# Shaping a helical minibinder against a RING-type domain protein

The target is a RING-type domain-containing protein from Percomorphaceae, possibly a single domain of it.

Target sequence: MSSNKMQTCKCKEKCYDPNDTTLTFVEGEDDMDYYKSLRARMSCGHSVTPMSLTSWCHHLLDQGESRFVCGQPDCNAEWSHEEVCKMALLTPAEIKYFEKKMLSSTVMNYLETISKLLNLNVQK

The starting binder has 63 residues and meets the target with two helices.

Starting sequence: NDSISSSYEIIEEIKELFKIIIELIKEAIKASRNGNDDEVEAILKEIKKLAIEIFELIEEMLN

The two are predicted to dock like this:
């Protein structure tokens, strides 16, 4: 009766609730079929899955950014921390990691600015 | 008494303190070039105070 699948949906716990009325889901049929993951629109209008947004924000933090910005061409939208936490369905551990990376990047960026300021003025 | 978002607020406060320190450094350099050693000393004491506040905020976030 029931068939055994090698691969039940292992896409994880991080999927949007299709009944969540606070989300604006993507209406394109081909997009939904292609990934089987429900996608929702960010404040900038571009769509994400929880995993794709988590990965993108992780990438930004690894590059030393302290701001979450949309990666789509010609999109300059910045997302709030609250929007990212909600839309990426961040776990408490992921939130803690993001906060520590933001702190580290912030401090290092300002220390670099100070170092450059002092170096320029030593030459003068 | 703080919510989960308090870590984000701490980061923003650290940013503001750093911005103030950067401006004070520029002022100290200007005062030094003008030979105003008393003004340089006063500015350096202010910078030290703000740096201590930054370290306290960092410790708060890491605890």

The site is a largely helical surface running from Glu99 to Asn121, bordered by His81 and the loop residues Ser66 and Arg67. All structures and binding effects described here are inferred by computation, not observed. Each design mutates the best sequence so far, called the reference, and is compared with it.

## 1. F18L, K19E, R33K and M61Y

With these mutations, predicted binding deteriorates. In the reference, binder Phe18 lies against target Val107, Tyr110 and Ile114, while Lys19 touches Tyr110, Arg33 hydrogen-bonds to Asn121, and Met61 meets Glu99 and Leu103. The variant cannot be placed reliably. Leucine may cover less of the hydrophobic patch, but no mutation is isolated.

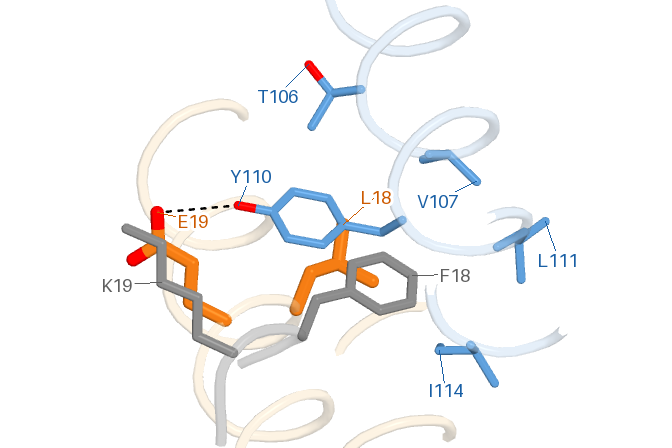
F18L and K19E near target Val107, Tyr110 and Ile114, with old side chains gray, new ones orange and target residues blue. The close-ups each come from a single predicted structure, whose polar contacts are dashed; some don't hold up in repeat predictions, and the text doesn't count them.

## 2. I11L, K15V, K19M and I22H

This variant is modelled to bind far worse. All the mutations fall in the first helix, where binder Lys15, Lys19 and Ile22 share target Tyr110 and Ile11 is only loosely engaged. No dependable complex emerges. Remodelling so much of the tyrosine's surroundings, including a polar histidine at position 22, plausibly spoils the fit.

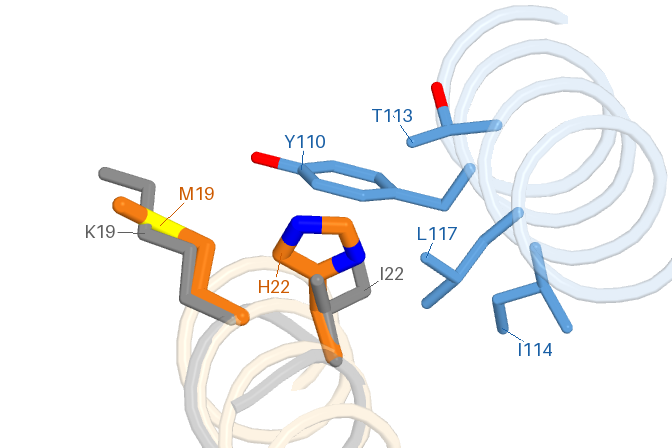
I22H and K19M, superimposed on the reference pose, near target Tyr110, Thr113 and Ile114.

## 3. I14M, F18A and K19I

Consider next I14M, F18A and K19I, which greatly hurt predicted binding. Binder Ile14 only grazes target Leu103, whereas Phe18 spans a broad nonpolar patch that alanine could hardly fill. That loss is a likely cause, though the mutations come together and the variant's position is uncertain.

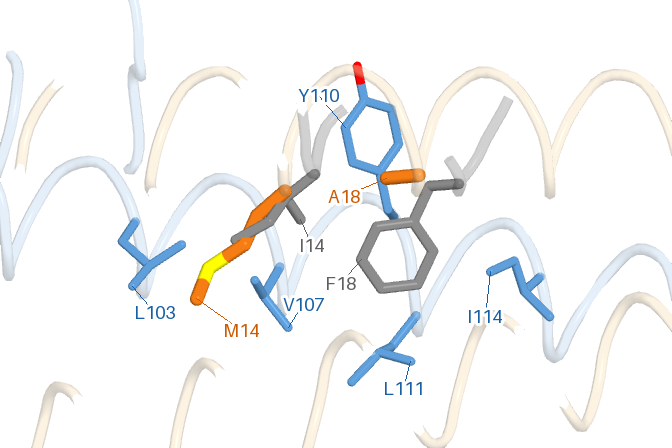
F18A and I14M near target Leu103, Val107, Tyr110 and Ile114.

## 4. S7M, I21V and L62V

Set against the reference, this variant's computed binding is inferior. Methionine cannot make the side-chain hydrogen bond that serine can offer target Glu99, and the valines shorten binder residues near target Ile114 and Leu103. Without a trustworthy model of the complex, these effects cannot be separated.

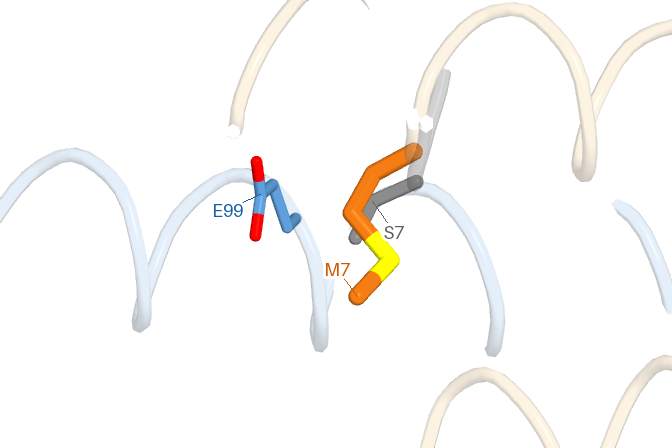
S7M beside target Glu99.

## 5. R33N

The prediction for R33N is that binding stays about flat. Binder Arg33 hydrogen-bonds to target Asn121, while the shorter asparagine keeps no stable contact. This bond at the end of the site therefore seems to contribute little, and the starting design remains the reference.

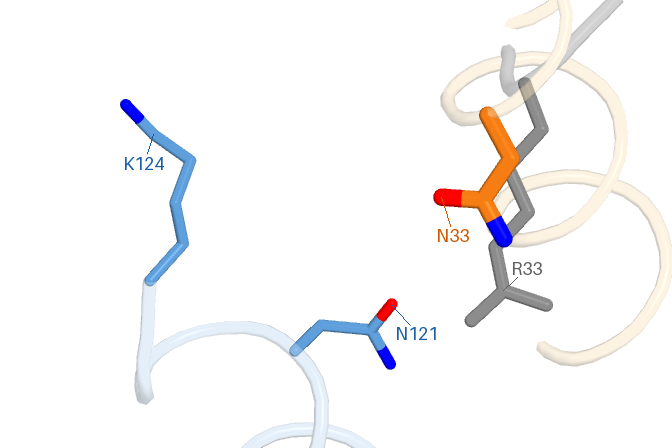
R33N near target Asn121 and Lys124.

## 6. I11L, F18W and I29K

Relative to the reference, this variant is expected to bind far worse. Tryptophan enlarges the binder's ring over target Val107, Tyr110 and Ile114, lysine adds charge where Ile29 meets target Asn121, and leucine reshapes position 11. Crowding at position 18 is one possible explanation, but the placement is too uncertain to show it.

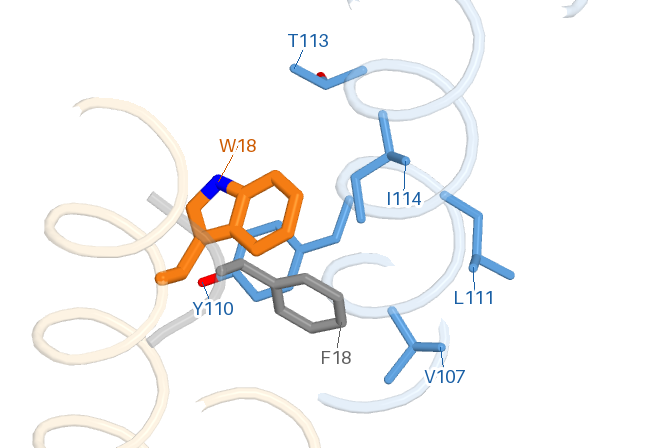
F18W near target Val107, Tyr110 and Ile114.

## 7. S7G

For S7G, predicted binding improves. Binder Ser7 touches and hydrogen-bonds to target Glu99, and glycine bonds to the same residue through its backbone. Binder Ile11, a helical turn away, now settles against target Glu99 and Leu103. Glycine is usually unfavorable in a helix, but here removing the side chain may allow a closer approach. This design becomes the reference.

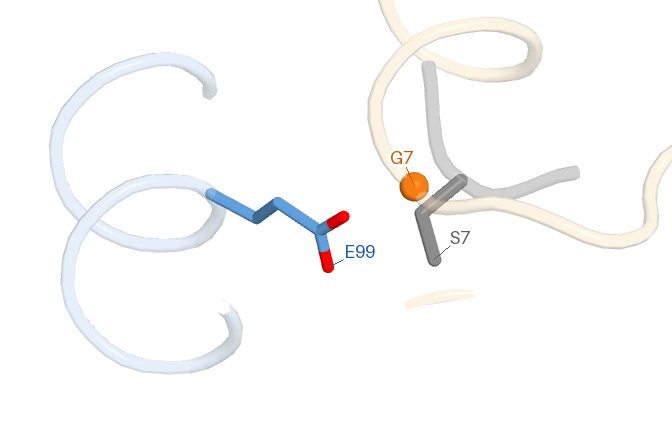
S7G beside target Glu99.

## 8. G7R, Y8M, I22F and L62K

The resulting interface is predicted to bind far worse. Arginine restores bulk beside target Glu99, and methionine removes the ring lying against target His81 and Met102. Phenylalanine enlarges the contact residue at target Tyr110 and Thr113, while lysine brings a positive charge toward target Lys100. Any of these could contribute, and no reliable arrangement is found.

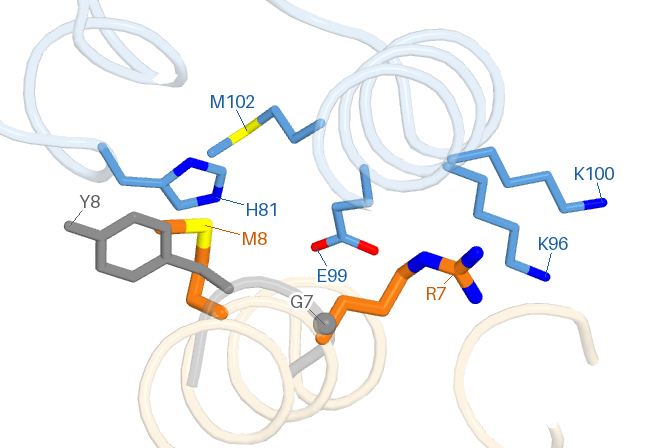
Y8M and G7R, superimposed on the reference pose, near target His81, Glu99 and Met102.

## 9. Y8E

Taken alone, Y8E hurts predicted binding. Binder Tyr8 rests against target His81 and Met102. Glutamate keeps the histidine and adds a hydrogen bond to it, but loses the methionine. Binder Ile11 also parts from Met102 and Leu103, and binder Leu62 from Leu103. The new polar bond apparently cannot repay this loss of nonpolar contact.

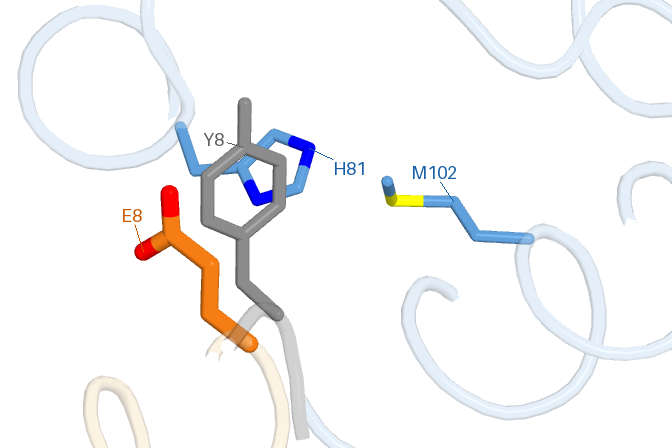
Y8E beside target His81 and Met102.

## 10. I14M, I22D, I29M and I58M

Compared with the reference, this variant is markedly inferior in predicted binding. Aspartate puts a charge where binder Ile22 lies against target Tyr110 and Thr113. Flexible methionines replace isoleucines near target Leu103, Leu117 and Leu118. Burying a carboxylate could be costly, but the complex is too poorly defined to confirm this.

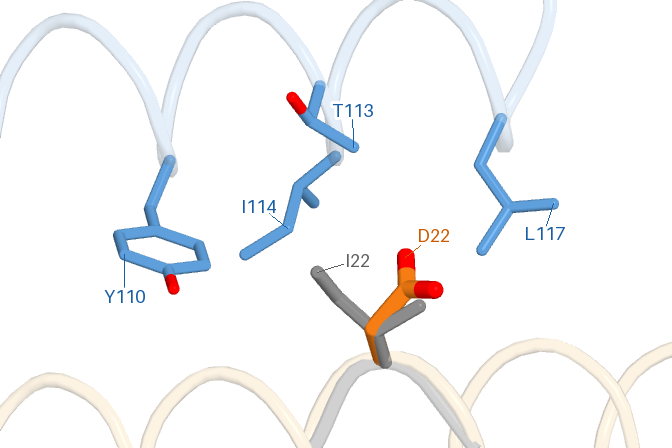
I22D, superimposed on the reference pose, near target Tyr110, Thr113 and Ile114.

## 11. K15F, F18L, K19Y and I22K

Here the prediction is that binding falls sharply. Every replaced binder residue contacts target Tyr110. The added aromatic rings evidently do not make up for a smaller residue at position 18 and a charged one at 22, and may themselves interfere. The model offers no credible placement.

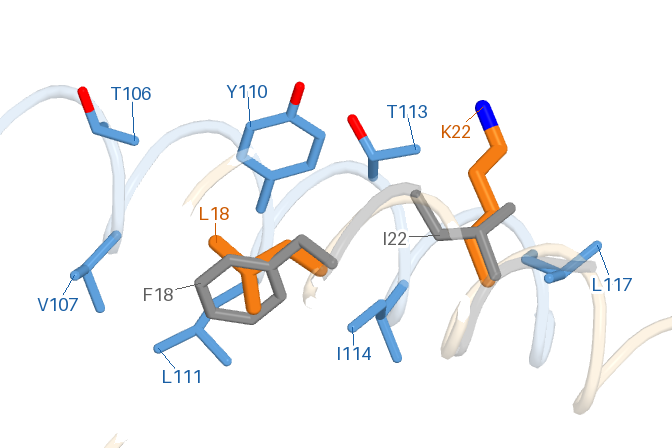
F18L and I22K, superimposed on the reference pose, near target Val107, Tyr110 and Ile114.

## 12. S3N, K15R, K19D and M61F

Relative to the reference, this variant is predicted to bind better. Binder Arg15 retains lysine's contacts with target Thr106 and Tyr110, adds a backbone-mediated hydrogen bond with Tyr110, and bonds to the backbone of Ser66. It also lies against target Arg67 despite their like charges. Binder Asp19 hydrogen-bonds to Tyr110, which lysine only touched.

In the second helix, Phe61 adds target Lys100 to methionine's contacts with Glu99 and Leu103, although binder Ile58 and Leu62 lose Leu103. Binder Tyr8 gains a backbone hydrogen bond to Glu99, and position 3 stays outside the interface. The richer polar network may explain the gain, but no mutation can be credited alone. All are carried into the new reference.

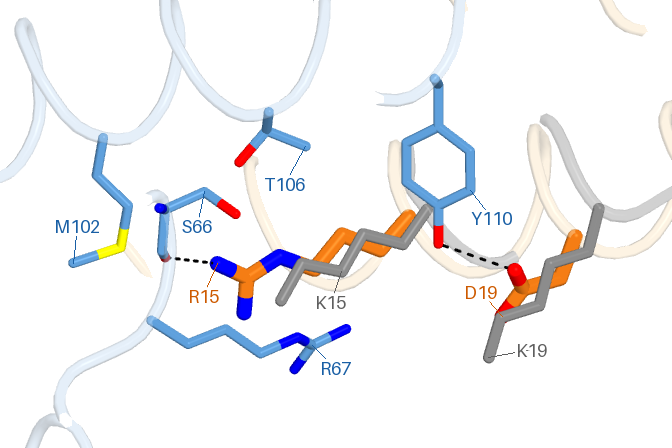
K15R and K19D near target Ser66, Arg67, Thr106 and Tyr110.

## 13. G7Y, I11N, R15Q and I22M

With these mutations, expected binding deteriorates greatly. Tyrosine adds bulk beside target Glu99, asparagine makes the binder's contact with target Met102 and Leu103 polar, and glutamine lacks arginine's reach toward the loop. Methionine also alters the contact with target Tyr110. The variant has no well-defined position, so the cause remains open.

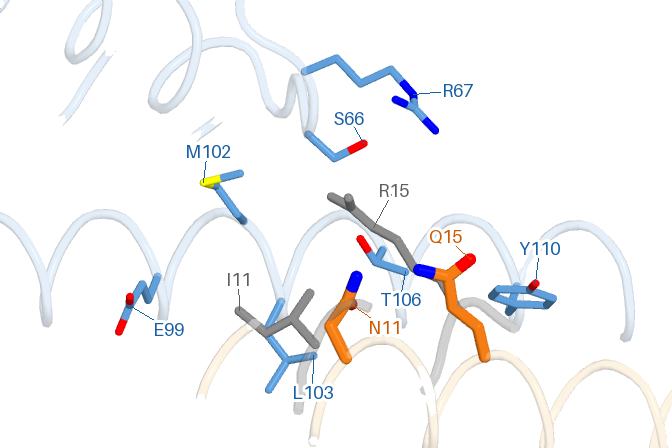
R15Q and I11N near target Ser66, Arg67, Met102, Leu103 and Tyr110.

## 14. S5T, I14V and L62F

This interface is computed to bind better. Although smaller than isoleucine, binder Val14 sits more firmly against target Leu103. Phe62 brushes target Lys100 and Leu103, where leucine had no lasting contact. Position 5 remains uninvolved, and binder Ile11 loses target Met102. A better fit around Leu103 is a reasonable inference, and the mutations pass together into the new reference.

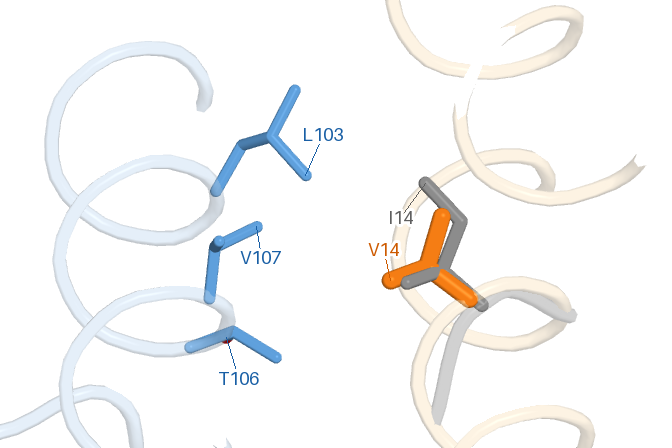
I14V near target Leu103, Thr106 and Val107.

## 15. I22V

On its own, I22V leaves predicted binding about unchanged. Valine touches target Tyr110 just as isoleucine does, suggesting that a slightly smaller branched, nonpolar side chain suffices. The reference keeps Ile22.

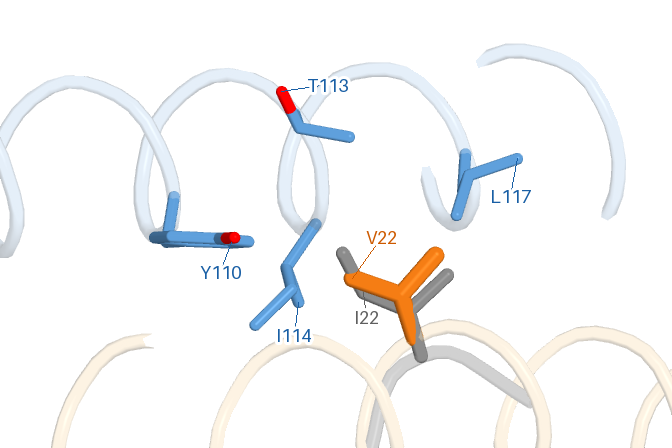
I22V near target Tyr110, Thr113 and Ile114.

## 16. G7M

Set against the reference, G7M is inferior in modelled binding. Both glycine and methionine only graze target Glu99, so the contacts do not explain the decline. It is nevertheless consistent with S7G, which suggests that this position does best without a side chain.

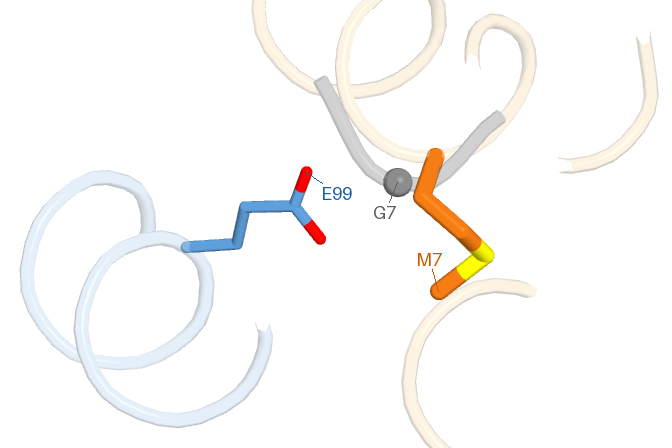
G7M beside target Glu99.

## 17. L44T

For L44T, the prediction is essentially flat. Neither residue at this second-helix position holds a contact with the target. Binder Ile22 picks up target Thr113 without evident benefit, and the mutation is not retained.

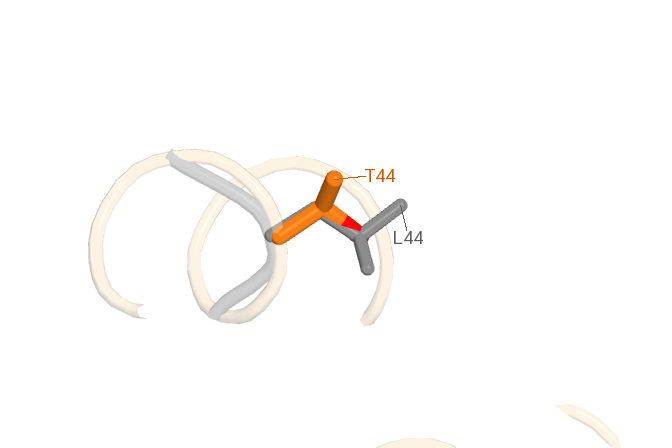
L44T, with no target residue close enough to be drawn.

## What the target wants from a binder

The best design is design 14, which combines S3N, S5T, S7G, I14V, K15R, K19D, M61F and L62F. It is predicted to bind far better than the start, with a confidently modelled interface.

Final sequence: NDNITSGYEIIEEVRELFDIIIELIKEAIKASRNGNDDEVEAILKEIKKLAIEIFELIEEFFN

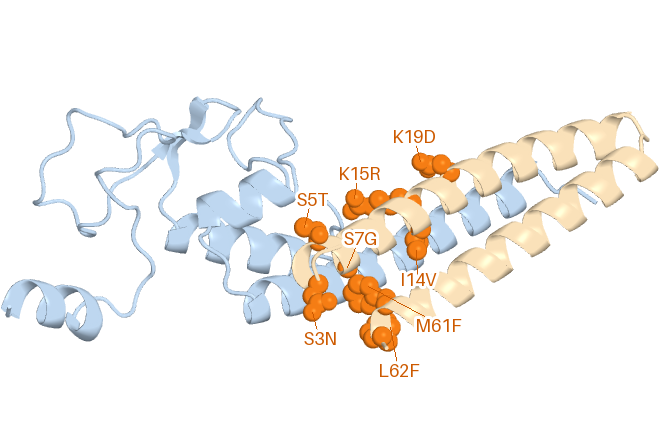
The final complex, with the target pale blue, the binder pale orange and side chains that differ from the start as orange spheres.

The predictions favor a largely nonpolar stripe along the binder's first helix. Tyr8 covers target His81 and Met102, and Ile11 and Val14 meet Leu103, supported by Phe61 from the second helix. Phe18 spans target Val107, Tyr110 and Ile114, with isoleucine or valine at position 22 beside the tyrosine. Ile25, Lys26 and Ile29 extend the interface to target Leu117 and Asn121.

They also favor glycine at binder position 7 and, as part of a combined change, Arg15 and Asp19 as hydrogen-bonding partners for the target's Ser66 backbone and Tyr110. The bond from binder position 33 appears dispensable.

Single mutations argue against methionine at position 7 and glutamate at position 8. Replacing Phe18, or putting a polar, charged or bulkier residue at position 22, also accompanies poorer predicted binding, but only in combination with other mutations, so those cautions are less certain.